Client: One arginine stands out in this site, on a helix and within reach of two binder loops. The target is region 4 of sigma-70 from Gammaproteobacteria, and the binder is a nanobody.

Target sequence: MPRPPRNHLHDAMASLAKAQEQQQKTIDQHSKILQSQGQDIANLEAQVKDMRNNAIRAEVNSGVPTKVVAERYNVSPSRVSQIAPRRPN

Starting nanobody: QVQLQESGGGSVQPGGSLTLSCAASGYTFSDYSMGWFRQAPGKENEGVAAIYAGGGATTYADSVKGRFTISRDNAKDTVYLRMNSLKPEDTAIYYCASFRFDDGDDIDRRYWGQGTQVTVSS

The predicted pose of the binder on its target:
Amino acid sequence: MPRPPRNHLHDAMASLAKAQEQQQKTIDQHSKILQSQGQDIANLEAQVKDMRNNAIRAEVNSGVPTKVVAERYNVSPSRVSQIAPRRPN
Amino acid sequence: QVQLQESGGGSVQPGGSLTLSCAASGYTFSDYSMGWFRQAPGKENEGVAAIYAGGGATTYADSVKGRFTISRDNAKDTVYLRMNSLKPEDTAIYYCASFRFDDGDDIDRRYWGQGTQVTVSS
């Protein structure tokens, strides 16, 4: 097989190596962004549940029936009882 | 494709008012709870207000109670945040979010907007 011209092959391989290096830097940067976004999302989801559950507890403690609270917050009555257990007597 | 698009941000003087809107598309809006969150420079994200699916209960962070009002219009697939008596500390990017709780009380579906800037300064 004829040997390709030396300058053209070296130029193509150098260009490919540079492109591969830039791809890897971009992949690394995207991985850091995705990890940070995942931690931020989990924190925000915990805040959503905490805000809801605190409001549910406040309504139950003020005497609102479990069924009414469940409808207001779109959760099951069983879940409301788990979040805000009534005091045993 | 699911989209949440915030609007209504801007600059106001202390004591001023703004109303943010978040228009939703690509899903059944009425089945989802909606919330507003904010992030100020150098601070963690903070939950501001939420309105829940079904009976439409509302919740607020203590820092905004009495000043902010969340509402929704299921016919327009839109959630609103009316902000009154604005203070410099309310300066932040405000995000709307859509979320649904499953039977195990975990969020199994969630969508986030891209944010709108609110700036309160003299």

Consultant: That is the target's R52, which meets binder Y52 in CDR2 and F101 and D105 in CDR3. Numbering is sequential along each chain, not by an antibody scheme. Binder F37, F99 and W112 cover a hydrophobic strip formed by target L44 and V48, with the charged E45 and K49 alongside, while CDR2 reaches target E71 to N74. Every structure here, and every verdict on whether binding rises, falls or holds, comes from computation rather than measurement.

Client: What does Y52W+G55I+A57Y do in CDR2?

Consultant: It is predicted to bind more tightly, and becomes the baseline. Binder W52 still lies against target R52 and Y73, without the tyrosine's hydrogen bond. I55 rests on target E71 and R72, and Y57 contacts E59, R72 and Y73, hydrogen bonding to the first two. The backbone hydrogen bonds from binder positions 55 to 57 disappear. Broader side-chain coverage probably outweighs that loss, but no single mutation can take the credit.

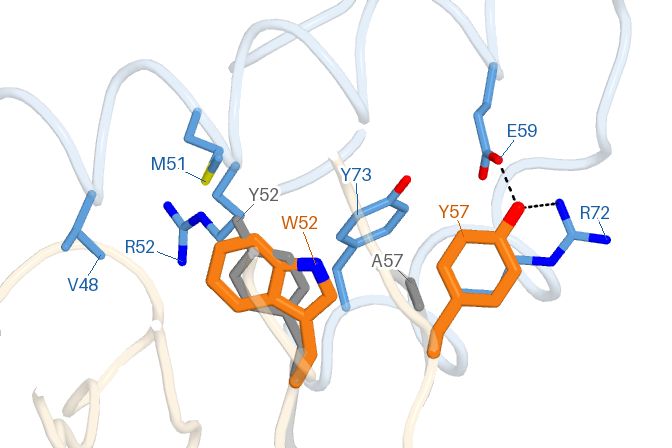
Y52W and A57Y near target R52, E59, R72 and Y73, with old side chains gray, new ones orange and target residues blue. Here and below, any dashes link polar atoms that lie close in one sampled model; a bond that most other predictions lack is treated as absent in the text.

Client: And T59I, further along that loop?

Consultant: It is computed to be strongly unfavorable. Binder T59 sits against target M51, which might seem to welcome isoleucine, yet the variant has no reliable docked position. Extra bulk or the missing hydroxyl could be responsible.

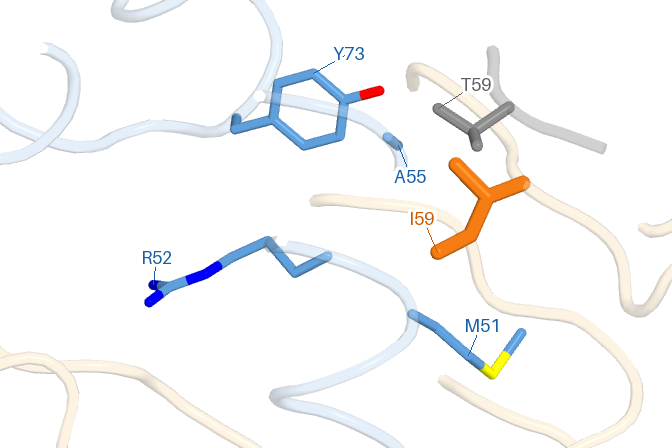
T59I with target M51, R52, A55 and Y73.

Client: How about T59S+F99L+R110E?

Consultant: This design is predicted to bind far more weakly, with no dependable binding geometry. In the baseline, binder T59 touches target M51, F99 covers V48, and R110 lies on I41 and forms a salt bridge with E45. A glutamate facing E45 could be repelled, and the other two mutations trim packing surface, but their effects cannot be separated.

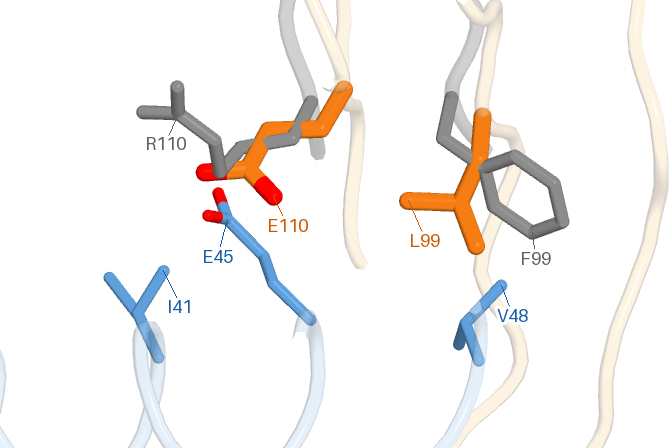
R110E and F99L beside target I41, E45 and V48.

Client: What happens with F101Y in CDR3?

Consultant: The modelled interface deteriorates sharply. The binder's phenylalanine lies against target V48 and R52, and with one added hydroxyl no convincing complex emerges. Perhaps the ring's tip has neither room nor a partner for a polar group.

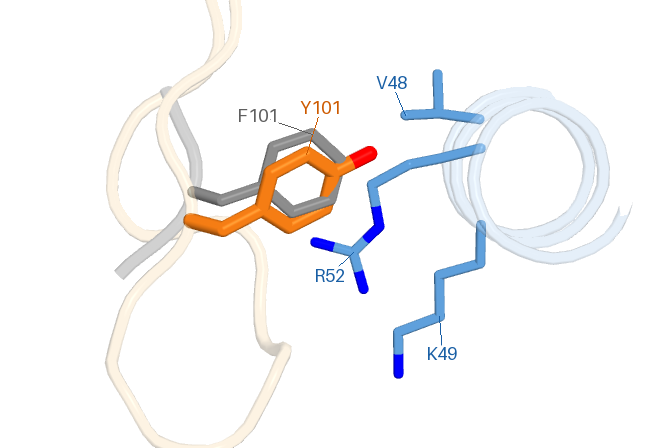
F101Y among target V48, K49 and R52.

Client: Take Y57S+A97N+D106E.

Consultant: The combination is predicted to be very harmful, and its placement on the target is uncertain. Serine removes the ring that spans target E59, R72 and Y73. Asparagine puts a polar group where binder A97 grazes target L44, and glutamate lengthens the binder's salt-bridge partner for K49. Any of these could contribute.

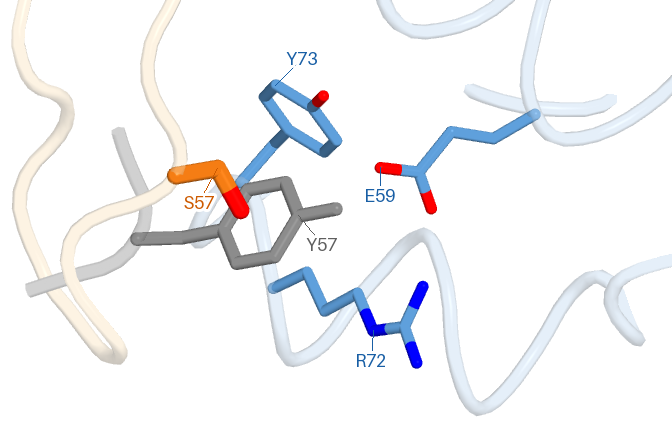
Y57S with target E59, R72 and Y73.

Client: What about Y57R alone?

Consultant: Predicted binding is much weaker, without a trustworthy docked structure. Arginine could in principle pair with target E59, but it would also bring positive charge close to R72. The binder's neutral tyrosine hydrogen bonds to both, which may be why it suits this mixed patch.

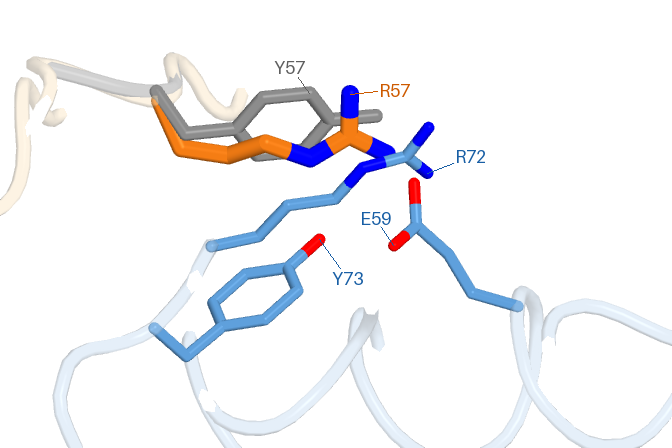
Y57R laid onto the earlier design's pose, near target E59, R72 and Y73.

Client: How does D105L fare in CDR3?

Consultant: It is computed to be unfavorable. Binder D105 forms salt bridges with target R52 and R79, plus a backbone hydrogen bond to K49. Leucine keeps only the packing against R79. New contacts elsewhere, including binder I107 on target K49, apparently cannot replace a negative charge between two arginines.

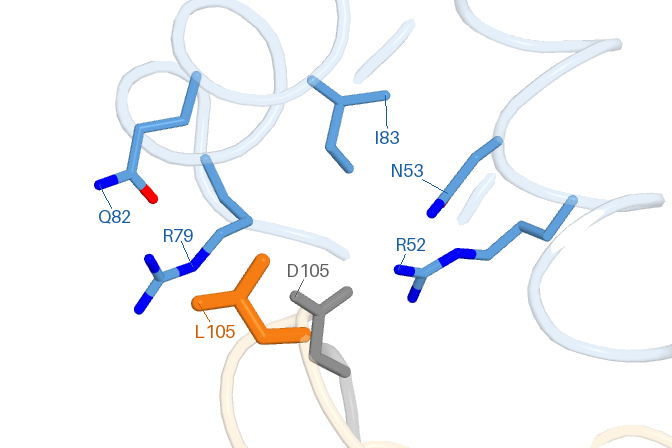
D105L with target R52, N53, R79, Q82 and I83.

Client: And F101N?

Consultant: That design is predicted to bind more weakly. The asparagine hydrogen bonds to target R52 and the backbone of Y73, but gives up the ring's contact with V48. Binder D105 also loses its salt bridge to R52, and I107 leaves target E45. The new polar bonds seem to come at the expense of their neighbours.

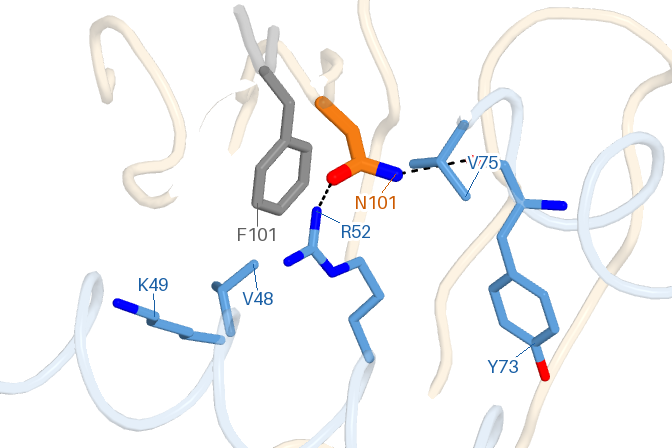
F101N with target V48, K49, R52, Y73 and V75.

Client: What does R110T do, near the end of CDR3?

Consultant: The modelled interface improves, so this becomes the baseline. Threonine keeps the arginine's packing against target I41 and E45, and swaps the salt bridge with E45 for a hydrogen bond. Binder W52 takes over contact with target V48 from F101. A compact polar side chain may satisfy E45 with less flexibility to give up on binding.

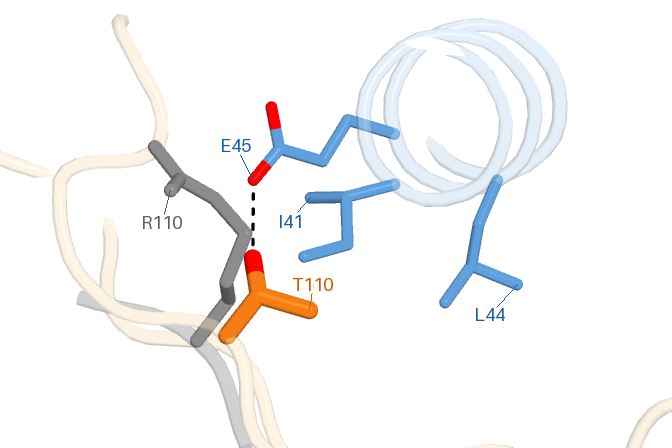
R110T beside target I41, L44 and E45.

Client: Back in CDR2, what about I55S?

Consultant: It is predicted to be harmful. The binder's isoleucine lies across target E71 and R72. Serine stays on R72 and hydrogen bonds to its backbone, but no longer reaches E71. Covering the hydrocarbon portions of both side chains appears to be worth more than that bond.

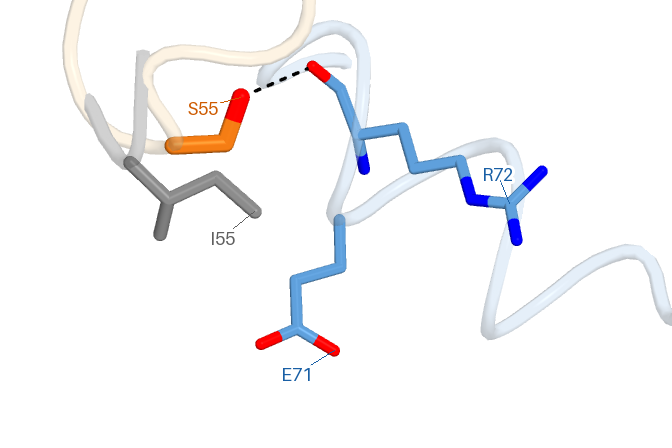
I55S near target E71 and R72, with the old binder laid onto the new pose.

Client: And I55G+Y57A+F101E?

Consultant: These are computed to be highly unfavorable together, leaving no well-defined complex. The first two restore starting residues, removing side chains that cover target E59, E71, R72 and Y73. The third replaces a ring lying on target K49 and R52 with an acid. The charges look complementary there, but this design cannot show what the glutamate does alone.

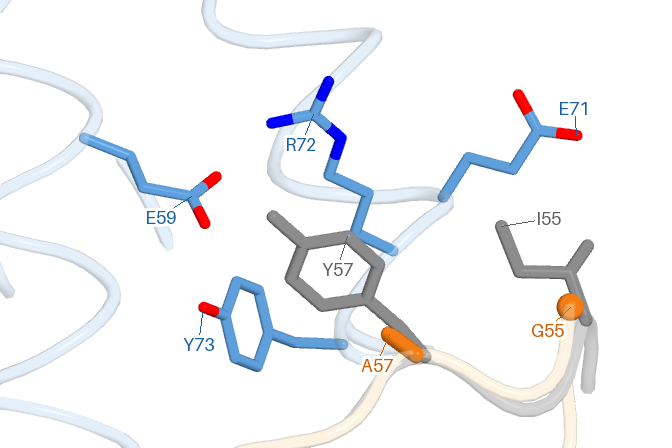
Y57A and I55G laid onto the earlier design's pose, with target E59, E71, R72 and Y73.

Client: How does I55P compare with the baseline?

Consultant: Predicted binding is weaker. Proline touches target R72 but, like serine, misses E71, and binder Y57 loses its hydrogen bond to R72. Being nonpolar is apparently not enough: reach may matter, and proline may also constrain the loop.

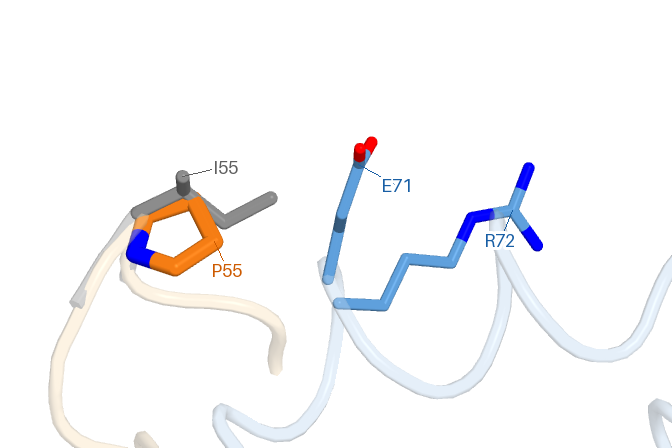
I55P beside target E71 and R72.

Client: What comes of D106L in CDR3?

Consultant: The modelled interface deteriorates. Leucine trades the salt bridge with target K49 for packing on E45 and K49, and the nanobody shifts. Binder D103 gains hydrogen bonds to target S76, but W52 leaves V48, T59 leaves M51, and D105 loses its backbone bond to K49. The cost seems to spread well beyond the mutated residue.

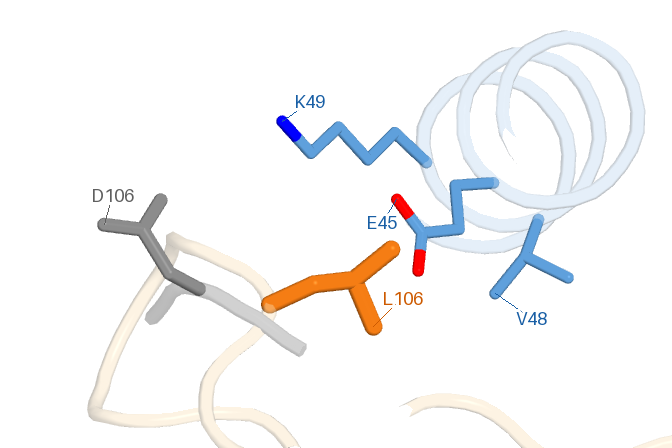
D106L with target E45, V48 and K49.

Client: And D105I next door?

Consultant: It is predicted to bind far more weakly, and no credible docking results. Like leucine, isoleucine cannot form salt bridges with target R52 and R79. Its branching next to the backbone might also strain the loop, which could account for the larger penalty.

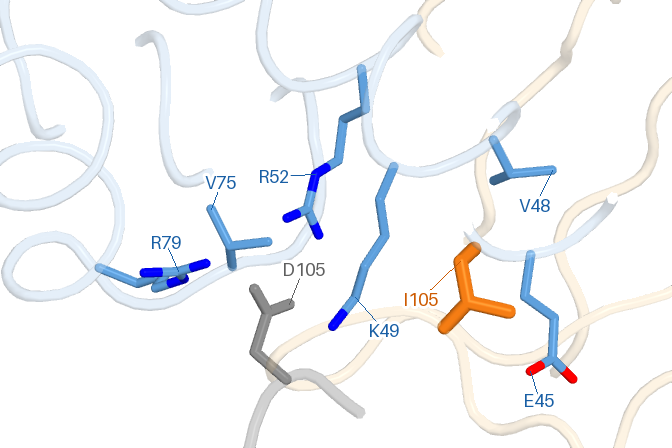
D105I laid onto the earlier design's pose, with target E45, V48, K49, R52, V75 and R79.

Client: What about G104Q in the same loop?

Consultant: It is predicted to be helpful, and is carried into the baseline. Neither glycine nor glutamine makes lasting contact with the target, and the only gain is binder W112 touching target D40. Replacing glycine might steady CDR3, but the contacts do not explain the result.

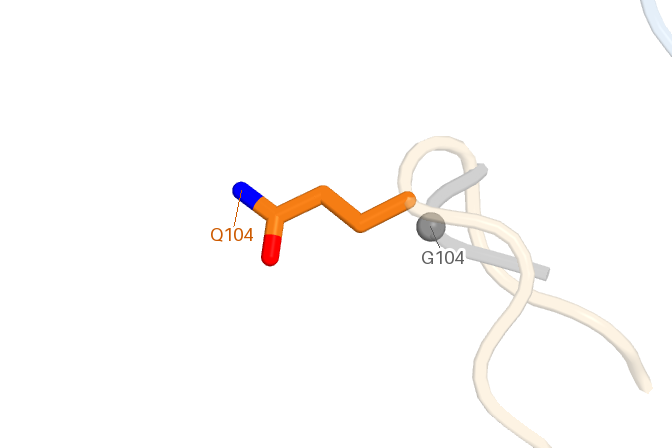
G104Q, with no target residue close enough to be drawn.

Client: How does D106R do?

Consultant: It is computed to be unfavorable. In this baseline, binder D106 only brushes target K49, and arginine finds no steady partner. Binder F99 and T110 both lose packing on target E45, although I107 gains V48. Positive charge near K49 may unsettle the loop. As with leucine, the losses extend to other positions.

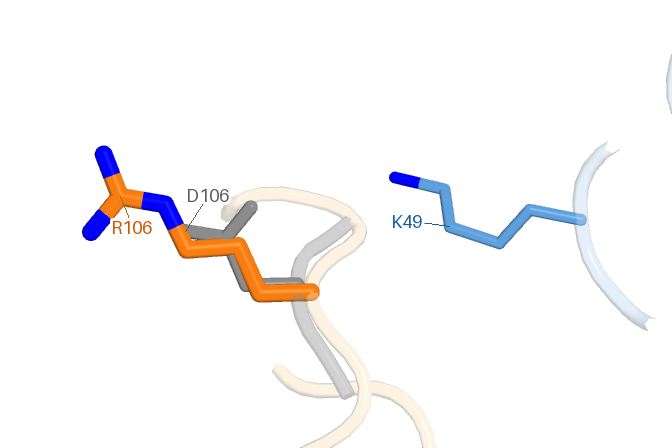
D106R near target K49.

Client: And G54I in CDR2?

Consultant: The modelled interface deteriorates greatly. Glycine and isoleucine alike make only glancing contact with target N74. Binder Y57 loses its hydrogen bond to target R72, while D106 regains its salt bridge with K49. Those changes hardly explain so large a drop, though the turn may need glycine's backbone freedom.

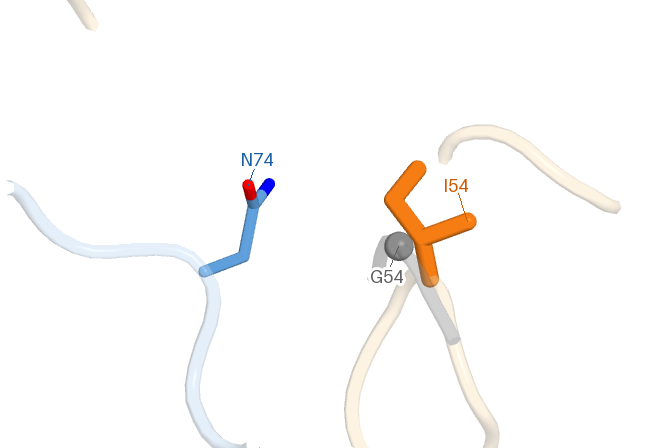
G54I beside target N74.

Client: Which design comes out best overall?

Consultant: The one carrying Y52W+G55I+A57Y+G104Q+R110T. It is predicted to bind far more tightly than the start, although confidence in its modelled interface is only moderate.

Its sequence: QVQLQESGGGSVQPGGSLTLSCAASGYTFSDYSMGWFRQAPGKENEGVAAIWAGIGYTTYADSVKGRFTISRDNAKDTVYLRMNSLKPEDTAIYYCASFRFDDQDDIDRTYWGQGTQVTVSS

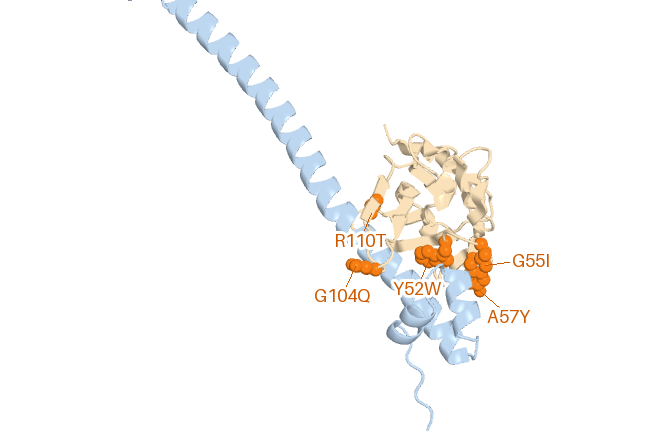
The whole final complex, with the target pale blue, the binder pale orange and side chains that differ from the start as orange spheres.

Client: So what does this target want from a binder?

Consultant: The predictions favor aromatic cover along the helix, with binder F37, F99 and W112 on target L44, and W52 on V48, R52 and Y73. Those residues are not tested individually. In CDR2, they favor isoleucine at 55 to span target E71 and R72, tyrosine at 57 to bridge E59 and R72, and threonine at 59 against M51.

In CDR3, they favor phenylalanine at 101 by target K49, aspartate at 105 between R52 and R79, and aspartate at 106 near K49. A small polar threonine at 110 suits target I41 and E45, and glutamine is preferred to glycine at 104, for unclear reasons.

They argue against isoleucine at binder 54 or 59, serine or proline at 55, arginine at 57, tyrosine or asparagine at 101, aliphatic replacements at 105, and leucine or arginine at 106. Above all, avoid giving up broad packing or the acid between the target's arginines for a new local contact.